The starting design was a helical minibinder of 94 residues, set against a polyhydroxyalkanoic acid system protein from Longimonas, or possibly one domain of it. Every structure and outcome here came from computer prediction, and none from an assay.

Target sequence: MSTINLSQSHSMGTSGARTAVEKVADQLKQKLGADYHWEDDTLKFDGGGASGTIDVQPEEVRVEIELGMLLSAMKGTVKKQAQGYLDQYLK

Starting binder: EEEEEEEEEEVEAPEKFVIESIEEDDEEILEEIVIVFDKFYEQYGSEEALKLLIKLKKYKEKYKKAKGKKKKKVKKKIKKIFKKFLKLEKKYSQ

Predicted complex (target, then binder):
């Protein structure tokens, strides 16, 4: 059981960052099978042996990913992919 | 329209992601997954976990030897093993 914590600065405003975070969540859904929903400015995802949150703040996004045992074998790969999505969509 | 589940990206669960990662990082991830299955069995003593561990070890060896279409079929078997392990893991984590 492993936890990944990532954060990324942005200058998109909360509304722009929410749109970008949805795109990140769409990639996680495609790759990990995790469904998601919003609770205020926090996107919560769960499924496919992973769960977690993407917390949208005005100048920062914070990601927490909790990995089950299967995905823990590849924590580095999951972290790399998640960081790549953040880099791609948050500016 | 081709129905190759290993290349389908629309609704696929983490087992597809795991298989793709094994392909990218050679077989190191597969060896780590065998260790994970073994630790899960040691922790919970589940007969289903033991059966999956034995099957994974068998198909890991077949994966190392397989080429072409045989390797694709072996990957599908491993993917099913991953799917079953995820269900079992969820059962014991709830």
């Amino acid at each position: 059981m492993s936890t990944i914590n990532l954060s990324q600065s942005h200058s998109m405003g909360t509304s722009g960052a929410r749109t970008a975070v949805e795109k990140v969540a769409d990639q996680l859904k495609q790759k990990l099978g995790a469904d998601y929903h919003w609770e205020d400015d926090t996107l919560k995802f769960d499924g496919g042996g992973a769960s977690g949150t993407i917390d949208v703040q005005p100048e920062e996004v914070r990601v927490e990913i909790e990995l089950g045992m299967l995905l823990s074998a590849m924590k580095g790969t999951v972290k790399k992919q998640a960081q790549g999505y953040l880099d791609q969509y948050l500016k | 329209e081709e129905e190759e589940e290993e290349e389908e990206e629309e609704v696929e669960a983490p087992e597809k992601f795991v298989i793709e990662s094994i392909e990218e990082d050679d077989e190191e991830i597969l060896e780590e997954i065998v260790i994970v299955f073994d630790k899960f069995y040691e922790q919970y003593g589940s007969e289903e976990a033991l059966k999956l561990l034995i099957k994974l070890k068998k198909y890991k060896e077949k994966y190392k030897k397989a080429k072409g279409k045989k390797k694709k079929k072996v990957k599908k078997k491993i993917k099913k093993i991953f799917k079953k392990f995820l269900k079992l893991e969820k059962k014991y984590s709830q």

The binder sat with three helices against the target. From helix 1, Phe17 lay among the target's Lys31, Leu32, Met74, Val78 and Gln81, and Glu20 formed a salt bridge with that lysine. Helices 2 and 4 gathered mostly nonpolar side chains around the target's Met69 and Leu70. Each variant was made from the best design so far, the incumbent, and all mutations were in the binder.

## Variant 1

The mutations were Val18→Ala in helix 1, with Ile33→Met and Val36→Ala in helix 2. Val18 had touched the target's Leu70 and Met74, Ile33 its Leu70, and Val36 its Met69 and Ala73. In summary, the prediction was a large setback. No reliable pose emerged. Two smaller side chains and a more flexible one may have loosened the nonpolar packing, though none could be blamed individually.

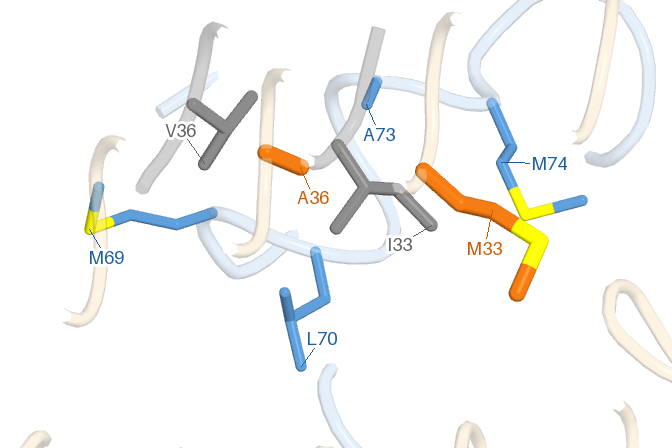
Val36→Ala and Ile33→Met near target Met69, Leu70, Ala73 and Met74, with old side chains gray, new ones orange and target residues blue. These views use one predicted model apiece and draw its polar contacts as dashes; the text counts only contacts that most of the models share.

## Variant 2

Glu10→Asn and Val18→Ser in helix 1 came with Phe40→Ala in helix 2. Glu10 had no consistent partner, Val18 lay against target Leu70 and Met74, and Phe40 against target Met69. The change was predicted to hurt binding badly. The binder could not be placed with confidence, perhaps because two nonpolar contacts were cut back at once.

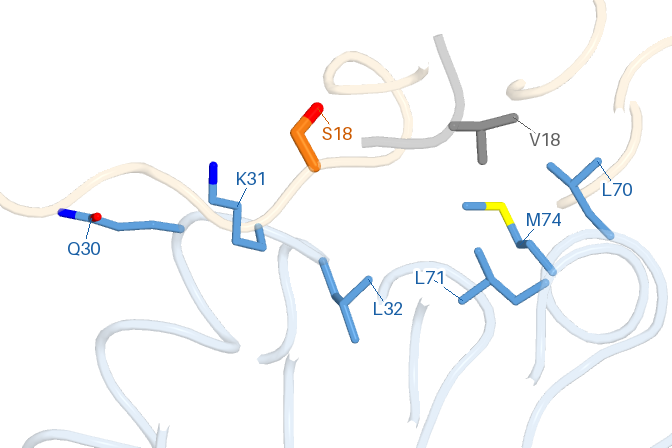
Val18→Ser, overlaid on the earlier pose, near target Leu32, Leu70, Leu71 and Met74.

## Variant 3

Ser21→Ala in helix 1 was paired with Val36→Ala. The serine had grazed target Met74 and Thr77, while the valine met target Met69 and Ala73. Predicted binding fell far below the incumbent's, and the pose was uncertain. Both variants carrying Ala36 had now fared poorly, suggesting that the valine's bulk mattered, but it was never changed alone.

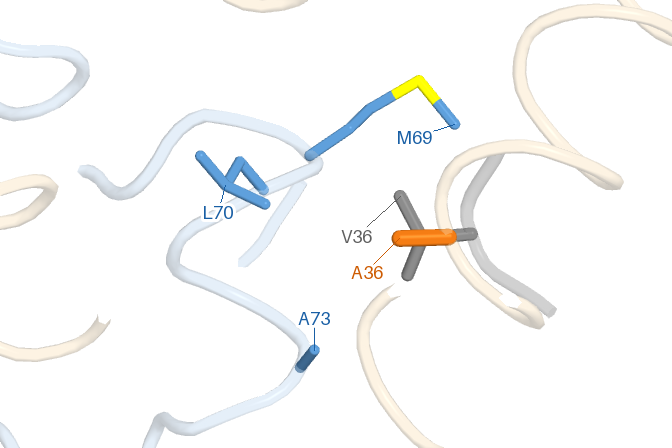
Val36→Ala, overlaid on the earlier pose, near target Met69, Leu70 and Ala73.

## Variant 4

Ala13→Lys and Pro14→Val altered neighbors in helix 1. Ala13 had brushed target Lys31, Leu32 and Gly33, and Pro14 rested on target Gly48. In silico, this looked like a downgrade, with no dependable pose. A long, positive side chain may have fitted poorly near the target's own lysine, or replacing proline may have altered the local backbone.

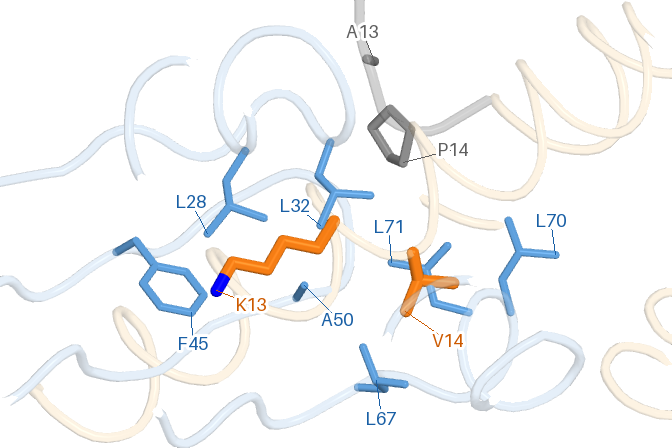
Pro14→Val and Ala13→Lys, overlaid on the earlier pose, with target residues including Leu32, Phe45, Leu70 and Leu71.

## Variant 5

Ala13→Lys returned with Glu32→Ala in helix 2. Both old residues had made only light contact, Ala13 with target residues 31 to 33 and Glu32 with target Ala73. The computed verdict was a major setback, again without a trustworthy pose. Lys13 was the common suspect in this variant and the previous one, although its partners could also have contributed.

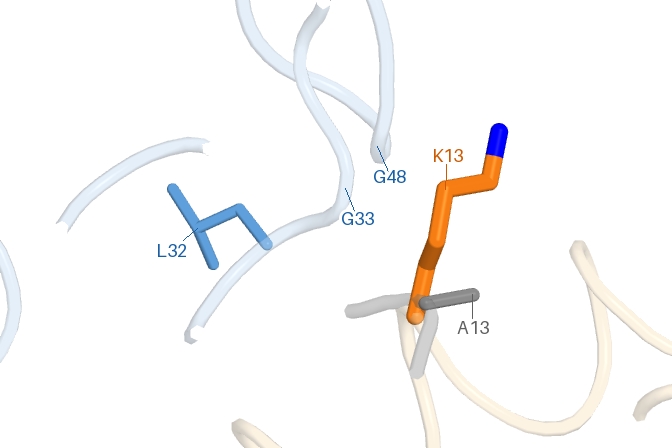
Ala13→Lys near target Leu32, Gly33 and Gly48.

## Variant 6

Glu15→Ala in helix 1 came with Ser46→Asp in a loop. Neither old residue had a lasting target contact. The change was predicted to help binding, and this variant became the incumbent. The new residues made no steady contact either, but binder Phe17 traded target Lys31 for Leu71 and Thr77, and binder Ser21 settled against target Met74. The benefit was presumably indirect, and could not be assigned to either mutation.

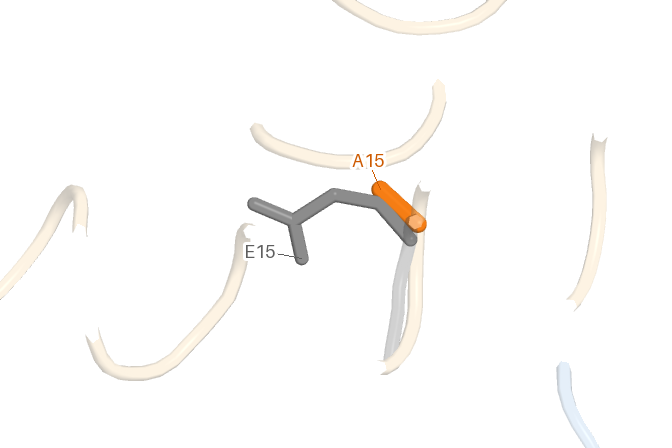
Glu15→Ala, with no target residue close enough to be drawn.

## Variant 7

Lys90→Phe replaced a helix 4 residue that had no regular partner on the target. Modelled binding rose above the incumbent's, and the mutation was kept. Phe90 lay against the target's loop residues Gly48 and Gly49. Glycine leaves the backbone exposed, which probably gave the flat ring a good surface to cover. The gain came despite lost contacts from binder Pro14 to target Leu32 and from binder Ser21 to target Met74.

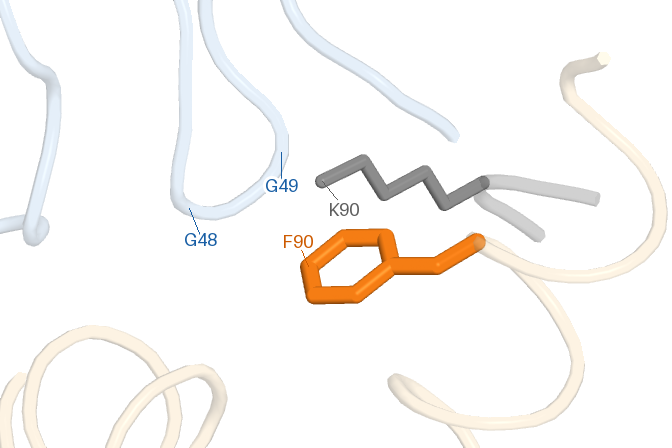
Lys90→Phe beside target Gly48 and Gly49.

## Variant 8

Phe85→Glu and Phe90→Lys changed two rings in helix 4, which had covered target Leu70 and the glycine pair, respectively. Checked computationally, the variant looked like a step down. Neither charged replacement held a contact, and binder Glu89 lost target Gly68. Undoing the previous mutation likely explained some of the decline, leaving Phe85's share unknown.

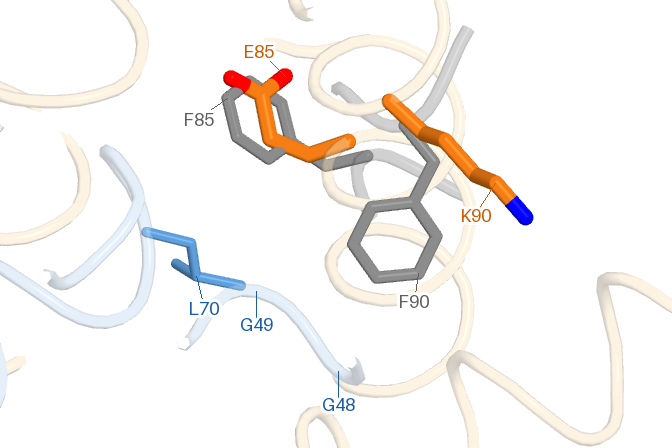
Phe90→Lys and Phe85→Glu near target Gly48, Gly49 and Leu70.

## Variant 9

Pro14→Phe, Glu32→Leu and Phe82→Trp were spread over helices 1, 2 and 4. On the target, Pro14 had touched Gly48, Glu32 had skimmed Ala73, and Phe82 had pressed against Leu70. The predicted result was a severe setback, with no convincing placement. The two larger rings may have crowded the interface, but without a reliable structure that remained a guess.

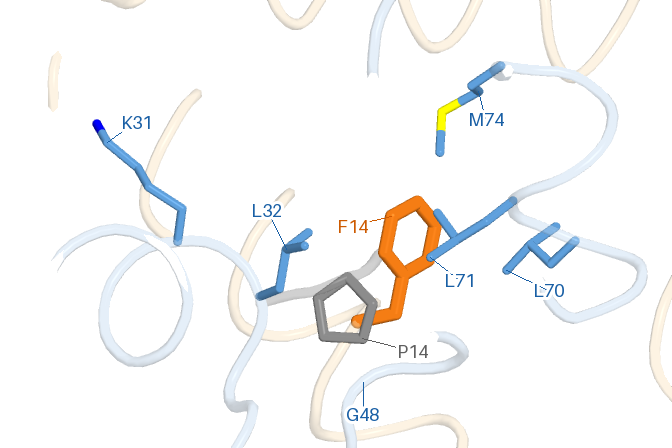
Pro14→Phe near target Lys31, Leu32, Gly48, Leu70, Leu71 and Met74.

## Variant 10

Asp26→Gly, in a loop without steady target contact, accompanied Phe82→Leu, where the ring had met target Leu70. These changes helped predicted binding, and both were carried forward. Leu82 kept the Leu70 contact, while Gly26 made none. Binder Phe17 regained target Lys31, and binder Asp25 formed a hydrogen bond with target Thr77 and a salt bridge with target Lys80. Glycine's flexibility may have let its neighbor reach those partners, or the smaller leucine may have eased the fit.

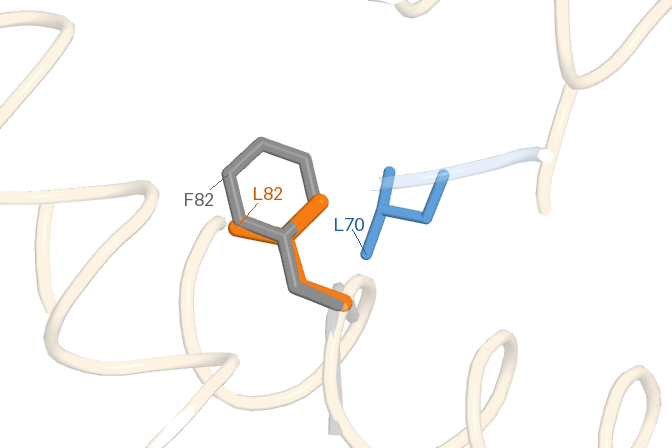
Phe82→Leu beside target Leu70.

## Variant 11

Glu10→Asn was combined with Gln43→Lys in helix 2. The old residues had only brushed target Gly48 and Met69, respectively. Predicted binding stayed level, so the incumbent stood. Asn10 kept its light touch and Lys43 had no stable contact, suggesting that these peripheral positions contributed little.

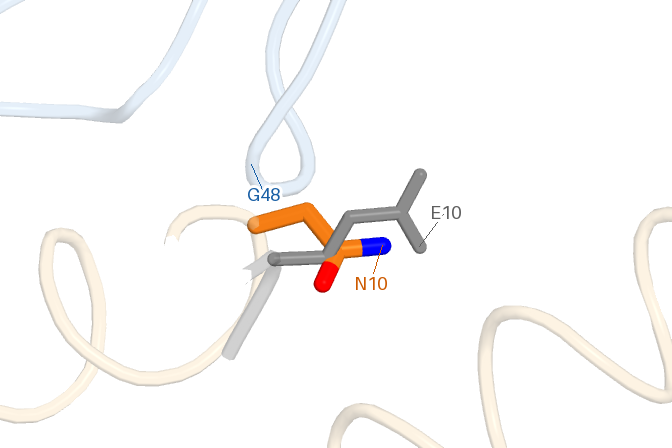
Glu10→Asn near target Gly48.

## Variant 12

Glu10→Asn and Gln43→Lys, at the same two glancing contacts, were joined by Glu48→Lys in helix 3, where the glutamate had no steady partner. In silico it looked like a wash, and nothing was kept. Asn10 grazed target Gly33, Gly47 and Gly48, while neither lysine engaged the target. Binder Asp25 lost its salt bridge to target Lys80, so that pairing appeared dispensable here.

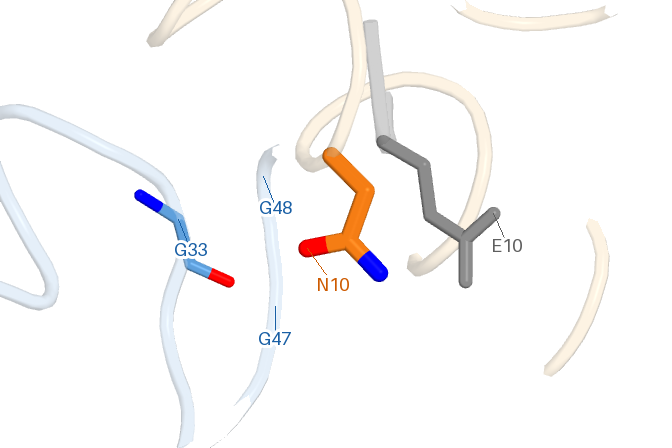
Glu10→Asn near target Gly33, Gly47 and Gly48.

## Variant 13

Val18→Ser was made alone, replacing the valine that lay against target Leu70 and Met74. The outcome was a large predicted setback. The pose shifted, and Ser18 made a backbone hydrogen bond to target Gln81. Binder Ala13, Pro14 and Phe17 lost target Leu32, Gly48 and Lys31, respectively, while binder Leu86 and Phe90 picked up target Gly48 and Asp46. In this background, the valine's nonpolar bulk apparently helped hold helix 1 in place.

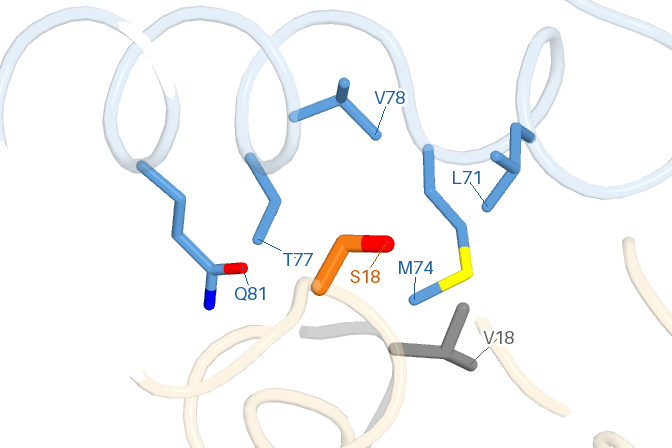
Val18→Ser, with the old binder overlaid on the new pose, near target Leu71, Met74, Thr77, Val78 and Gln81.

## Variant 14

Glu10→Asn was also made alone, at the residue that skimmed target Gly48. The change was neutral for predicted binding and was not adopted. Asn10 lightly touched target Gly33 and Gly48, while binder Phe17 lost target Lys31 and binder Ile29 lost target Met74. Those contacts seemed able to lapse at little cost.

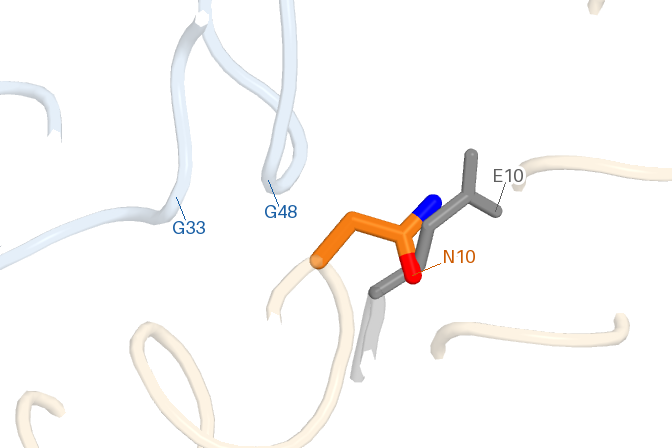
Glu10→Asn beside target Gly33 and Gly48.

## Variant 15

Phe17→Ile came with Glu32→Asn. Phe17 had nestled among target Lys31, Leu32, Leu71, Met74, Val78 and Gln81, and Glu32 had rested on target Ala73. Computed binding dropped steeply against the incumbent. Ile17 reached only Lys31, Leu32 and Met74. Asn32 stayed against Ala73 and added a hydrogen bond to its backbone, and binder Ser21 regained target Met74. An underfilled pocket around position 17 was the likeliest cause, though the two mutations were not separated.

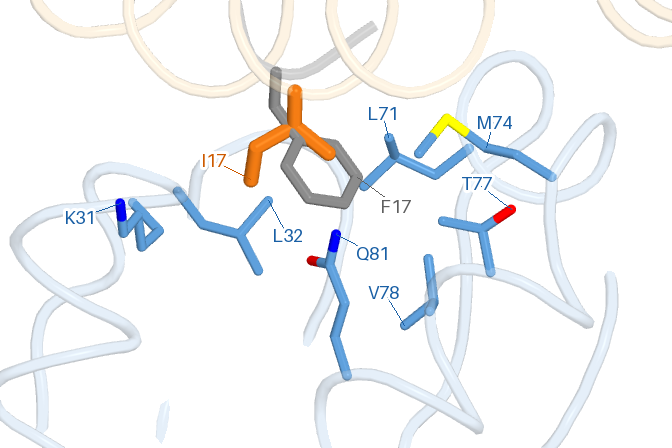
Phe17→Ile among target Lys31, Leu32, Leu71, Met74, Thr77, Val78 and Gln81.

## Variant 16

Glu9→Arg, Glu10→Asn and Val18→Ser all fell in helix 1. Glu9 had no steady partner, Glu10 grazed target Gly48, and Val18 touched target Leu70 and Met74. Checked in silico, this looked like an upgrade, and all three were kept. Arg9 made no lasting contact, Asn10 still grazed Gly48, and Ser18 lay against Met74. Binder Phe17 gained target Thr77, while binder Ser21 met target Met74 and hydrogen-bonded to Thr77.

On this same incumbent, Ser18 alone had been very costly and Asn10 alone neutral. The smaller serine may have let helix 1 settle differently in this combination, but the contacts did not explain how the accompanying mutations made that possible.

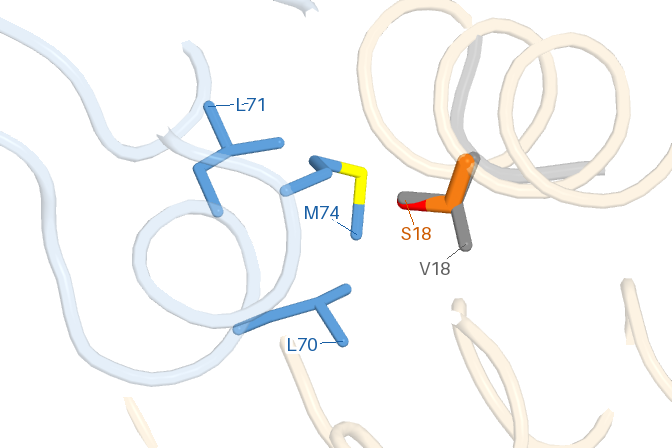
Val18→Ser near target Leu70, Leu71 and Met74.

## What the predictions favor

That last variant was the overall best, predicted to bind far better than the start and with a confidently modelled interface. It carried Glu9→Arg, Glu10→Asn, Glu15→Ala, Val18→Ser, Asp26→Gly, Ser46→Asp, Phe82→Leu and Lys90→Phe.

Final binder: EEEEEEEERNVEAPAKFSIESIEEDGEEILEEIVIVFDKFYEQYGDEEALKLLIKLKKYKEKYKKAKGKKKKKVKKKIKKILKKFLKLEFKYSQ

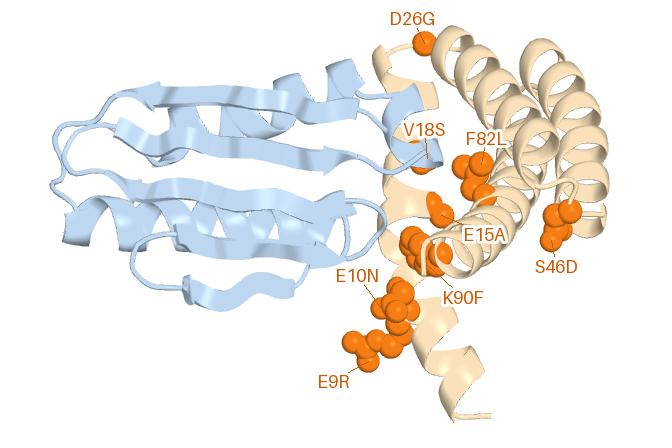
The final complex, with the target pale blue, the binder pale orange and side chains that differ from the start as orange spheres.

The predictions favored a mostly nonpolar grip on this target. Binder position 17 suited an aromatic ring reaching between target Leu32, Leu71, Met74 and Val78. Target Leu70 was surrounded by binder Ile33, Leu82, Phe85 and Leu86, and target Met69 by binder Val36 and Phe40. Phenylalanine at binder position 90, covering target Gly48 and Gly49, was the only gain traced to a single mutation.

Polar contacts lined the edges: binder Glu20 with target Lys31, Ser21 and Asp25 with target Thr77, Asp25 also with target Lys80, and Glu89 with the backbone of target Met69 and Leu70.

The predictions argued against lysine at binder position 13, replacing Pro14, shrinking residues 17, 36 or 40, charge at 85 or 90, and tryptophan at 82, though most of these warnings came from combined mutations. Position 18 depended on context: serine was unfavorable alone, and was favored only alongside Arg9 and Asn10.